Client: The target is Mini-ribonuclease 3 from Bacillota, and the binder is a nanobody.

Target sequence: METRMIPPLALAYIGDSVYELYIREKLLLSGVTNVRRLHGKAVGYVKAKAQAEGLRRIMDILTEEELNVVKRGRNAKSYTVPKNADVQDYRHATGLEALIGYLYLKGDTDRLMFLMEQLISNIDDEKKGE

Starting nanobody: QVKLEESGGGSVQAGGSLRLSCAASGHTISTVGMGWFRQVPGKEREGVARISIRDGSTWYADSVRDRFTISQDNAKNTVYLQMNSLKLEDTAIYYCTLAVRPSPYSLVPIYVWGQGTQVTVSS

The predicted pose of the binder on its target:
Amino acid sequence: METRMIPPLALAYIGDSVYELYIREKLLLSGVTNVRRLHGKAVGYVKAKAQAEGLRRIMDILTEEELNVVKRGRNAKSYTVPKNADVQDYRHATGLEALIGYLYLKGDTDRLMFLMEQLISNIDDEKKGE
Amino acid sequence: QVKLEESGGGSVQAGGSLRLSCAASGHTISTVGMGWFRQVPGKEREGVARISIRDGSTWYADSVRDRFTISQDNAKNTVYLQMNSLKLEDTAIYYCTLAVRPSPYSLVPIYVWGQGTQVTVSS
């Protein structure tokens, strides 16, 4: 199956897991080894608002192909957003997750790694908060 | 073993310019990118600029966008940071970094760090 033919919500479904794995691995390697603290810190990085802010950090370095995947993910319609949640944050997070899933399934792991490293700041300093 | 040697730091008046250089020796085949971080003593380290080895794309922190330029010279295994319109808040220790993929299965690079070079901006 060609990766470009995968529906954007399926790409986002995979990308959600890949990004969570990335965040957990990065926190663990930065020295956060208490599982309760690891979970608490990871939630802060993977929530929709944080992902939307992360996407903004990288928008201007995306290729045309990558930007198209983000737009497809942002425009996908099919799931419930909590009534009091920011709809734009959830749409942007879905766009980011679709991009992550796309690059992962395509096997473009070097590009994926480069982009993910730009999504967050200060994660290497989480050890200091312990 | 990879080593990074920084140069070009020093003192400059606000509004001035400095150019940092970082030469890599013992370069690995698993390189993802090179970059610069900075740290004000007592504060968290922050990324400043990064360049992808794969395609030369660059990234800049919002605080330095349009003032700093990262570039590379592949023939010399060297990355540069041109710092223009320097401000007092740019005072920090600047570290060159090399992002290396430790295995084909890891999603997180490891960083090789230089020793750091002091940049001091005065009024």

How does it sit on the target?

Consultant: Mostly against helices. In CDR3, L107 and V108 lie against target Y22 and its neighbours, while Y111 hydrogen-bonds to target E117. CDR1 reaches target M113, and CDR2 covers target F114 and Q118. Numbering runs sequentially along each chain, not by an antibody scheme. All structures and outcomes here are computed predictions, and real binding may differ.

Client: With that as the parent, what does Y111D do?

Consultant: Predicted binding is much weaker. The parent's tyrosine rests against target E117 as well as hydrogen-bonding to it, and with aspartate the nanobody has no reliable placement. Losing the ring and bringing a negative charge toward a glutamate probably both hurt.

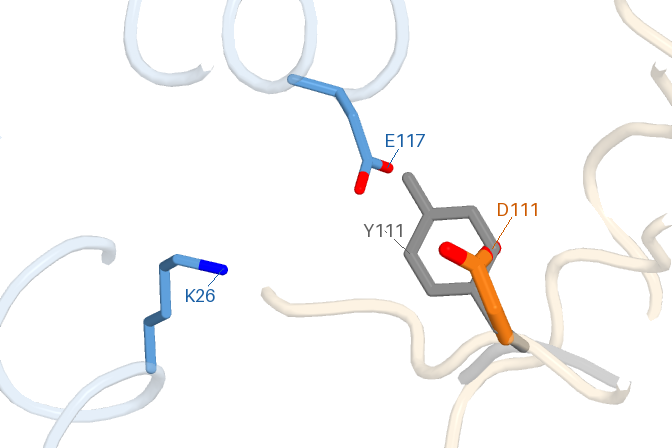
Y111D near target K26 and E117, with the old side chain gray, the new one orange and target residues blue. Here and below, any dashes link polar atoms that lie close in one sampled model; the discussion ignores those that don't recur across predictions.

Client: What about V32L in CDR1?

Consultant: It strengthens predicted binding, and this design becomes the parent. Valine touches target M113; leucine keeps that contact and also reaches target D110. The longer hydrophobic side chain seems to fill the available space better.

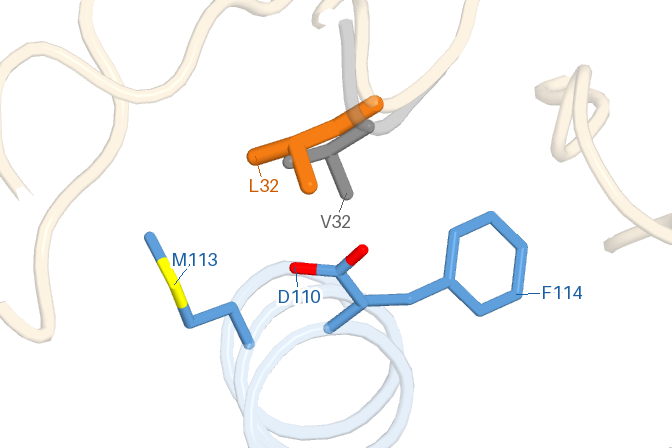
V32L beside target D110, M113 and F114.

Client: And S57E in CDR2?

Consultant: Binding is predicted to be far weaker. The serine hydrogen-bonds to target R111 and lies against target F114. Glutamate might look like a partner for that arginine, but the complex becomes uncertain. A longer, charged side chain may be hard to accommodate beside the phenylalanine.

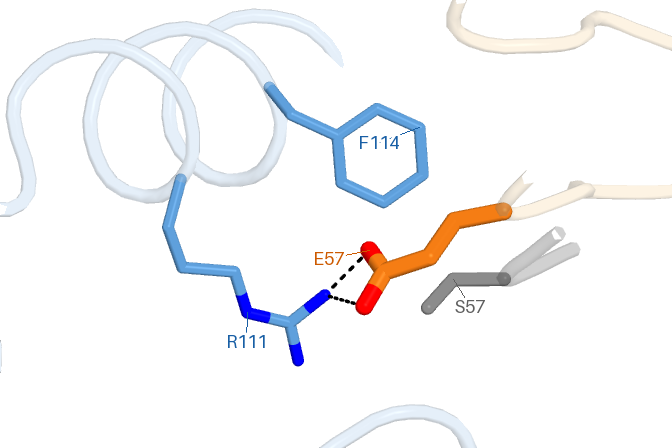
S57E with target R111 and F114.

Client: How does G33S in CDR1 fare?

Consultant: Predicted binding is stronger, so the parent now carries V32L+G33S. Glycine makes no consistent contact, whereas serine meets target F114, plausibly filling a small gap. Elsewhere, binder F37 gains contact with target I123 and binder L107 with target Y104, while binder R50 loses hydrogen bonds to target E117 and Q118. The benefit may partly reflect this wider adjustment.

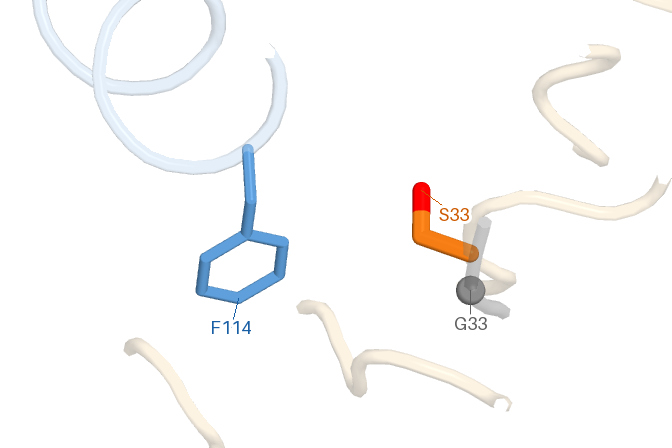
G33S next to target F114.

Client: What happens with R50L in CDR2?

Consultant: Expected binding weakens sharply. In the parent, the arginine lies against target Q118; with leucine, no dependable arrangement emerges. Its long reach and polar tip may suit this spot even without those hydrogen bonds.

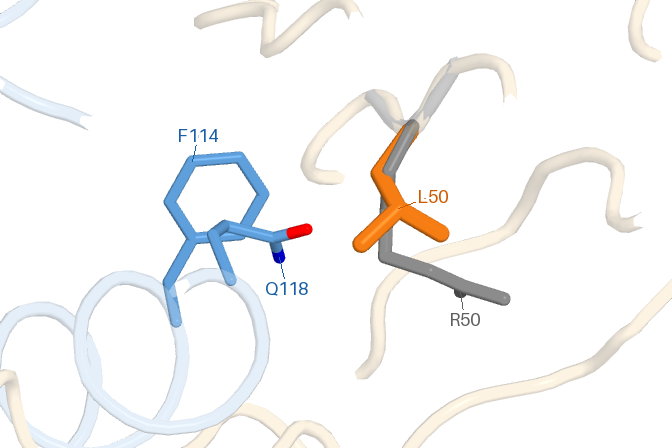
R50L, laid onto the parent's pose, with target F114 and Q118.

Client: And S52V, in the same loop?

Consultant: That design has much weaker predicted binding. Valine touches target F114 as serine does, but binder S33 loses its contact with that ring, and binder W59 loses its hydrogen bond to the backbone of target R57. CDR3 gains some packing, evidently too little to compensate. The branched side chain may crowd F114 and shift the nanobody.

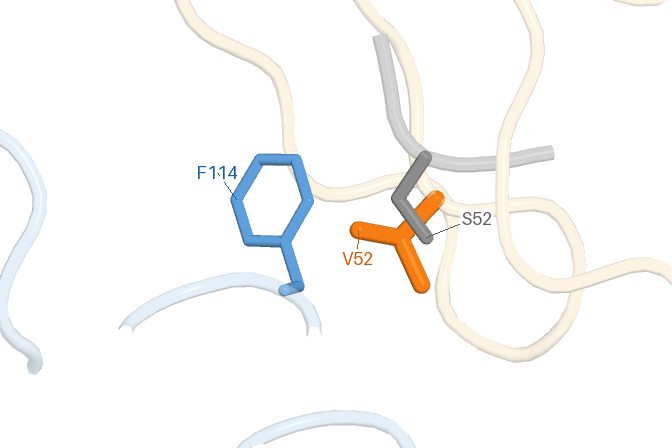
S52V beside target F114.

Client: What about S52R?

Consultant: Modelled binding is again far weaker. Where the parent has serine against target F114, this design cannot be placed with confidence. Target D108 and D110 offer nearby negative charge, but target R111 is also close. Taken with valine, the result suggests that binder position 52 needs to stay small.

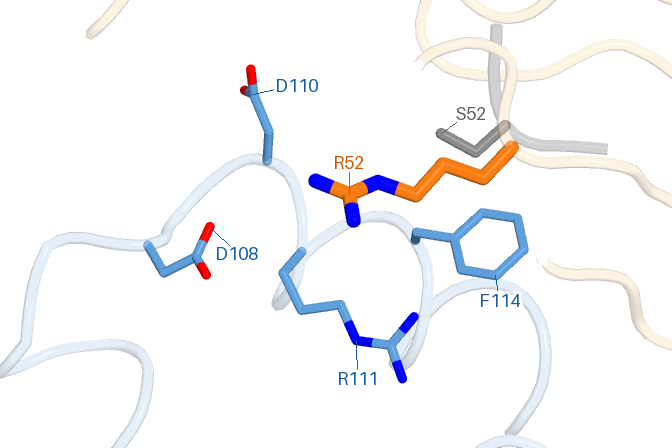
S52R among target D108, D110, R111 and F114.

Client: What does T58D do?

Consultant: Predicted binding is essentially unchanged, and the parent stays. This CDR2 threonine only grazes target I61 and F114, and aspartate only grazes I61, which may explain the tolerance. The salt bridge from binder R54 to target D110 disappears at no evident cost.

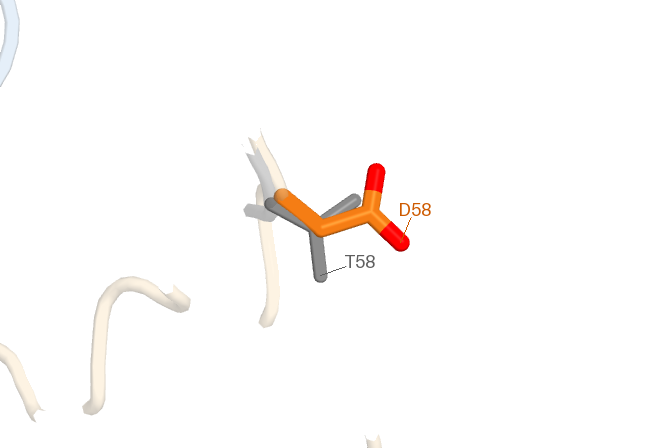
T58D, with no target residue close enough to be drawn.

Client: And R54Y itself?

Consultant: It weakens predicted binding. The CDR2 arginine pairs with target D110, whereas tyrosine only brushes it. Losing that charge pairing may contribute, but T58D loses the bridge too and holds level, so the tyrosine's own fit may also matter.

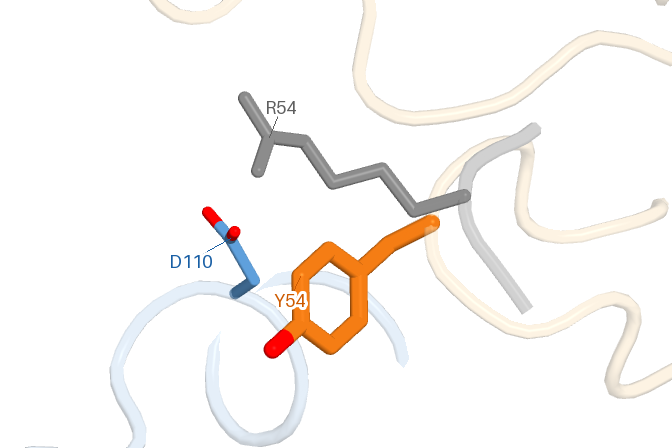
R54Y near target D110.

Client: How about L107R in CDR3?

Consultant: The prediction is for much weaker binding. Leucine nestles among target Y104, T109, L112, M113 and M116, a largely hydrophobic patch. With arginine there is no trustworthy pose, probably because burying a charge there is costly.

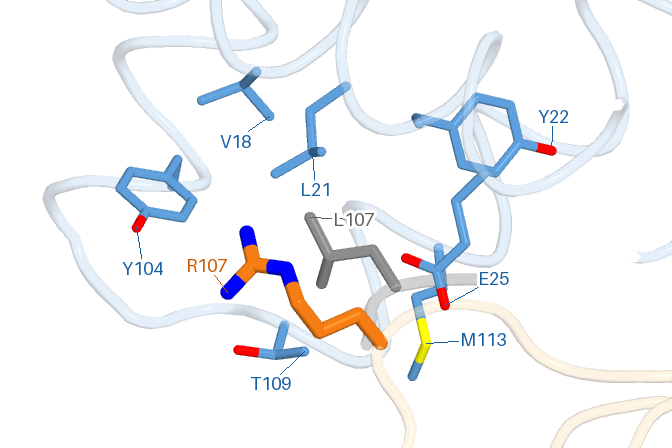
L107R, laid onto the parent's pose, with target V18, L21, Y22, E25, Y104, T109 and M113.

Client: And its neighbour, V108I?

Consultant: Predicted binding falls a long way. Valine fits against target Y22, E25, K26 and L29. Isoleucine keeps all but L29, while binder S106 loses its hydrogen bond to target E25 and binder F37 leaves target I123. A new hydrogen bond from the backbone of binder R45 to target D125 does not make up for it. The site appears sensitive to even one extra carbon.

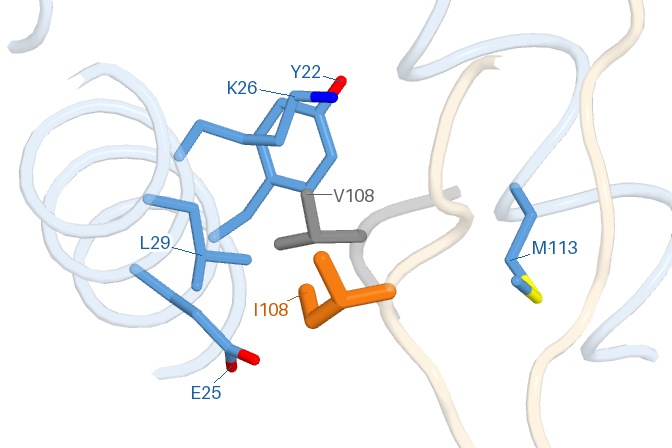
V108I against target Y22, E25, K26, L29 and M113.

Client: What does Y111R give?

Consultant: Weaker predicted binding. Arginine trades tyrosine's packing and hydrogen bond at target E117 for salt bridges with target E117 and D124. However, it also approaches the positive target K26, and binder F37 loses target I123. Neither charged replacement matches tyrosine, suggesting that a neutral, hydrogen-bonding ring suits this mixture of charges.

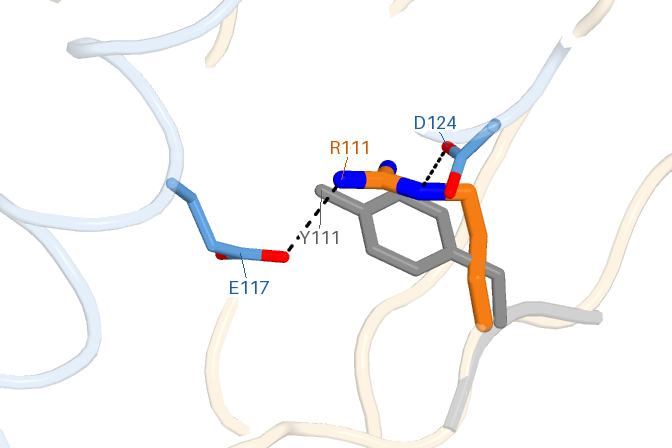
Y111R with target E117 and D124.

Client: Back in CDR1, what about L32D?

Consultant: Binding is expected to be much weaker. Leucine lies against target D110 and M113, and aspartate leaves the nanobody's placement unresolved. It likely sacrifices the methionine packing and repels D110.

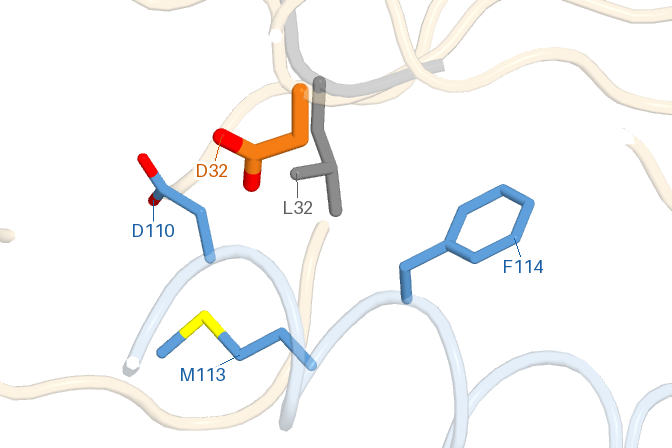
L32D beside target D110, M113 and F114.

Client: And S33Q?

Consultant: This swap makes predicted binding far weaker. Glutamine still touches target F114, and binder R50 regains its hydrogen bond to target Q118. But the contacts with target I123 and Y104 that arrived with serine vanish. Serine seems about the size this space accepts, with glycine too small and glutamine too large.

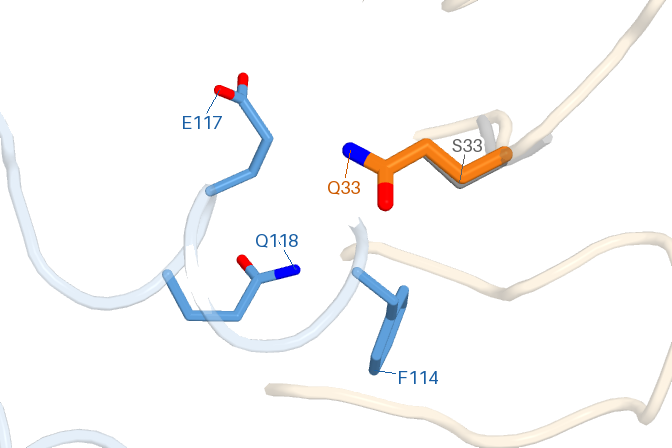
S33Q near target F114, E117 and Q118.

Client: What does P102V do in CDR3?

Consultant: Predicted binding is stronger, and the swap joins the parent. Neither proline nor valine has a lasting contact with the target, so direct packing doesn't explain it. Further along, binder Y111 gains a backbone-to-backbone hydrogen bond with target G129, and binder W113 meets target K128. Removing proline's backbone constraint may let the loop settle differently.

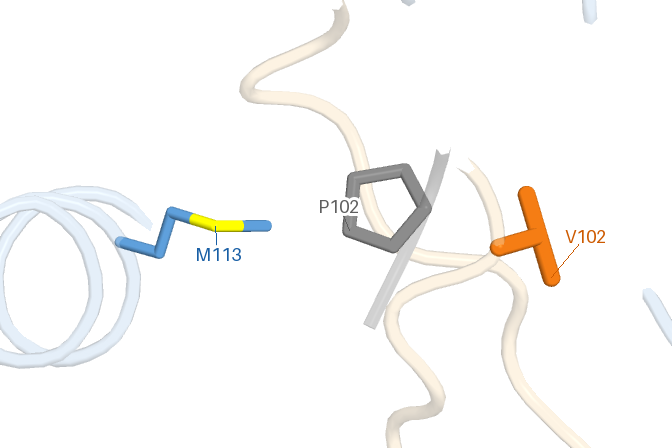
P102V with target M113.

Client: And S57L in CDR2?

Consultant: Modelled binding comes out weaker. In this parent, serine only skims target R111 and F114, and leucine does no more. Binder R54 gains a salt bridge to target D108, but the contacts with target K128 and G129 are lost. The local contacts offer no clear explanation.

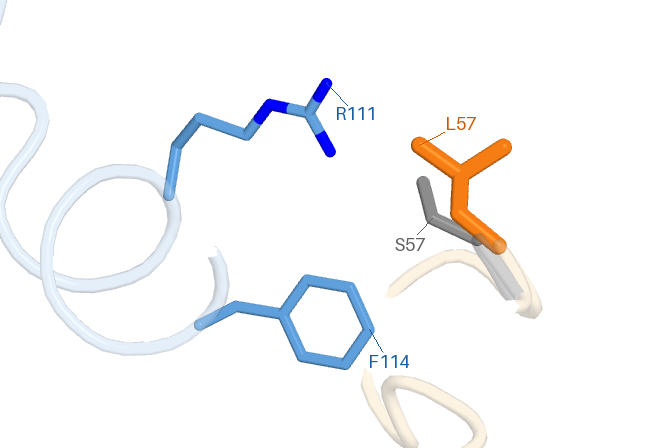
S57L beside target R111 and F114.

Client: Which design is best overall?

Consultant: V32L+G33S+P102V. Its predicted binding is much stronger than the starting design's, and its interface is modelled with confidence.

Final nanobody: QVKLEESGGGSVQAGGSLRLSCAASGHTISTLSMGWFRQVPGKEREGVARISIRDGSTWYADSVRDRFTISQDNAKNTVYLQMNSLKLEDTAIYYCTLAVRVSPYSLVPIYVWGQGTQVTVSS

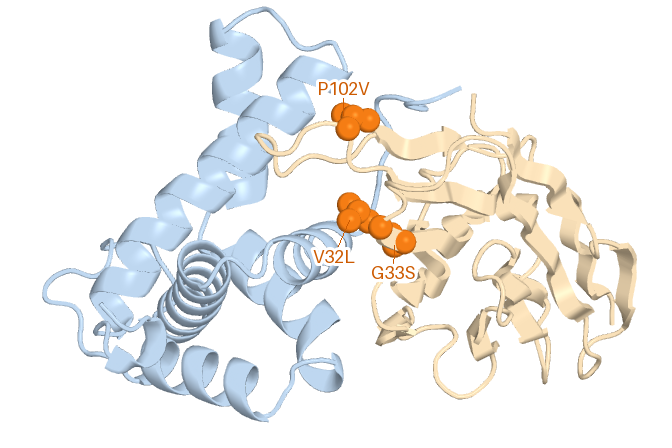
The whole final complex, with the target pale blue, the binder pale orange and the side chains of V32L+G33S+P102V as orange spheres.

Client: So what does this target want from a binder?

Consultant: The predictions favor closely fitted packing around target M113 and F114. On the binder, that means leucines at 32 and 107 against the methionine, and small serines at 33 and 52 against the phenylalanine. Binder V108 suits the helix bearing target Y22 and L29, and valine at binder position 102 appears to help indirectly.

Polar contacts surround that core in the final model. Binder S33, R50 and Y111 engage target E117, and binder R54 and R101 pair with target D110. Binder S106 hydrogen-bonds to target E25, and binder W59 to the backbone of target R57, though no swap tests R101, S106 or W59.

The predictions argue against adding charge at binder positions 32, 107 and 111, enlarging the serines at 33, 52 and 57 or the valine at 108, and giving up the arginines at 50 and 54. They favor a side chain that fits its space over one that merely offers a new salt bridge.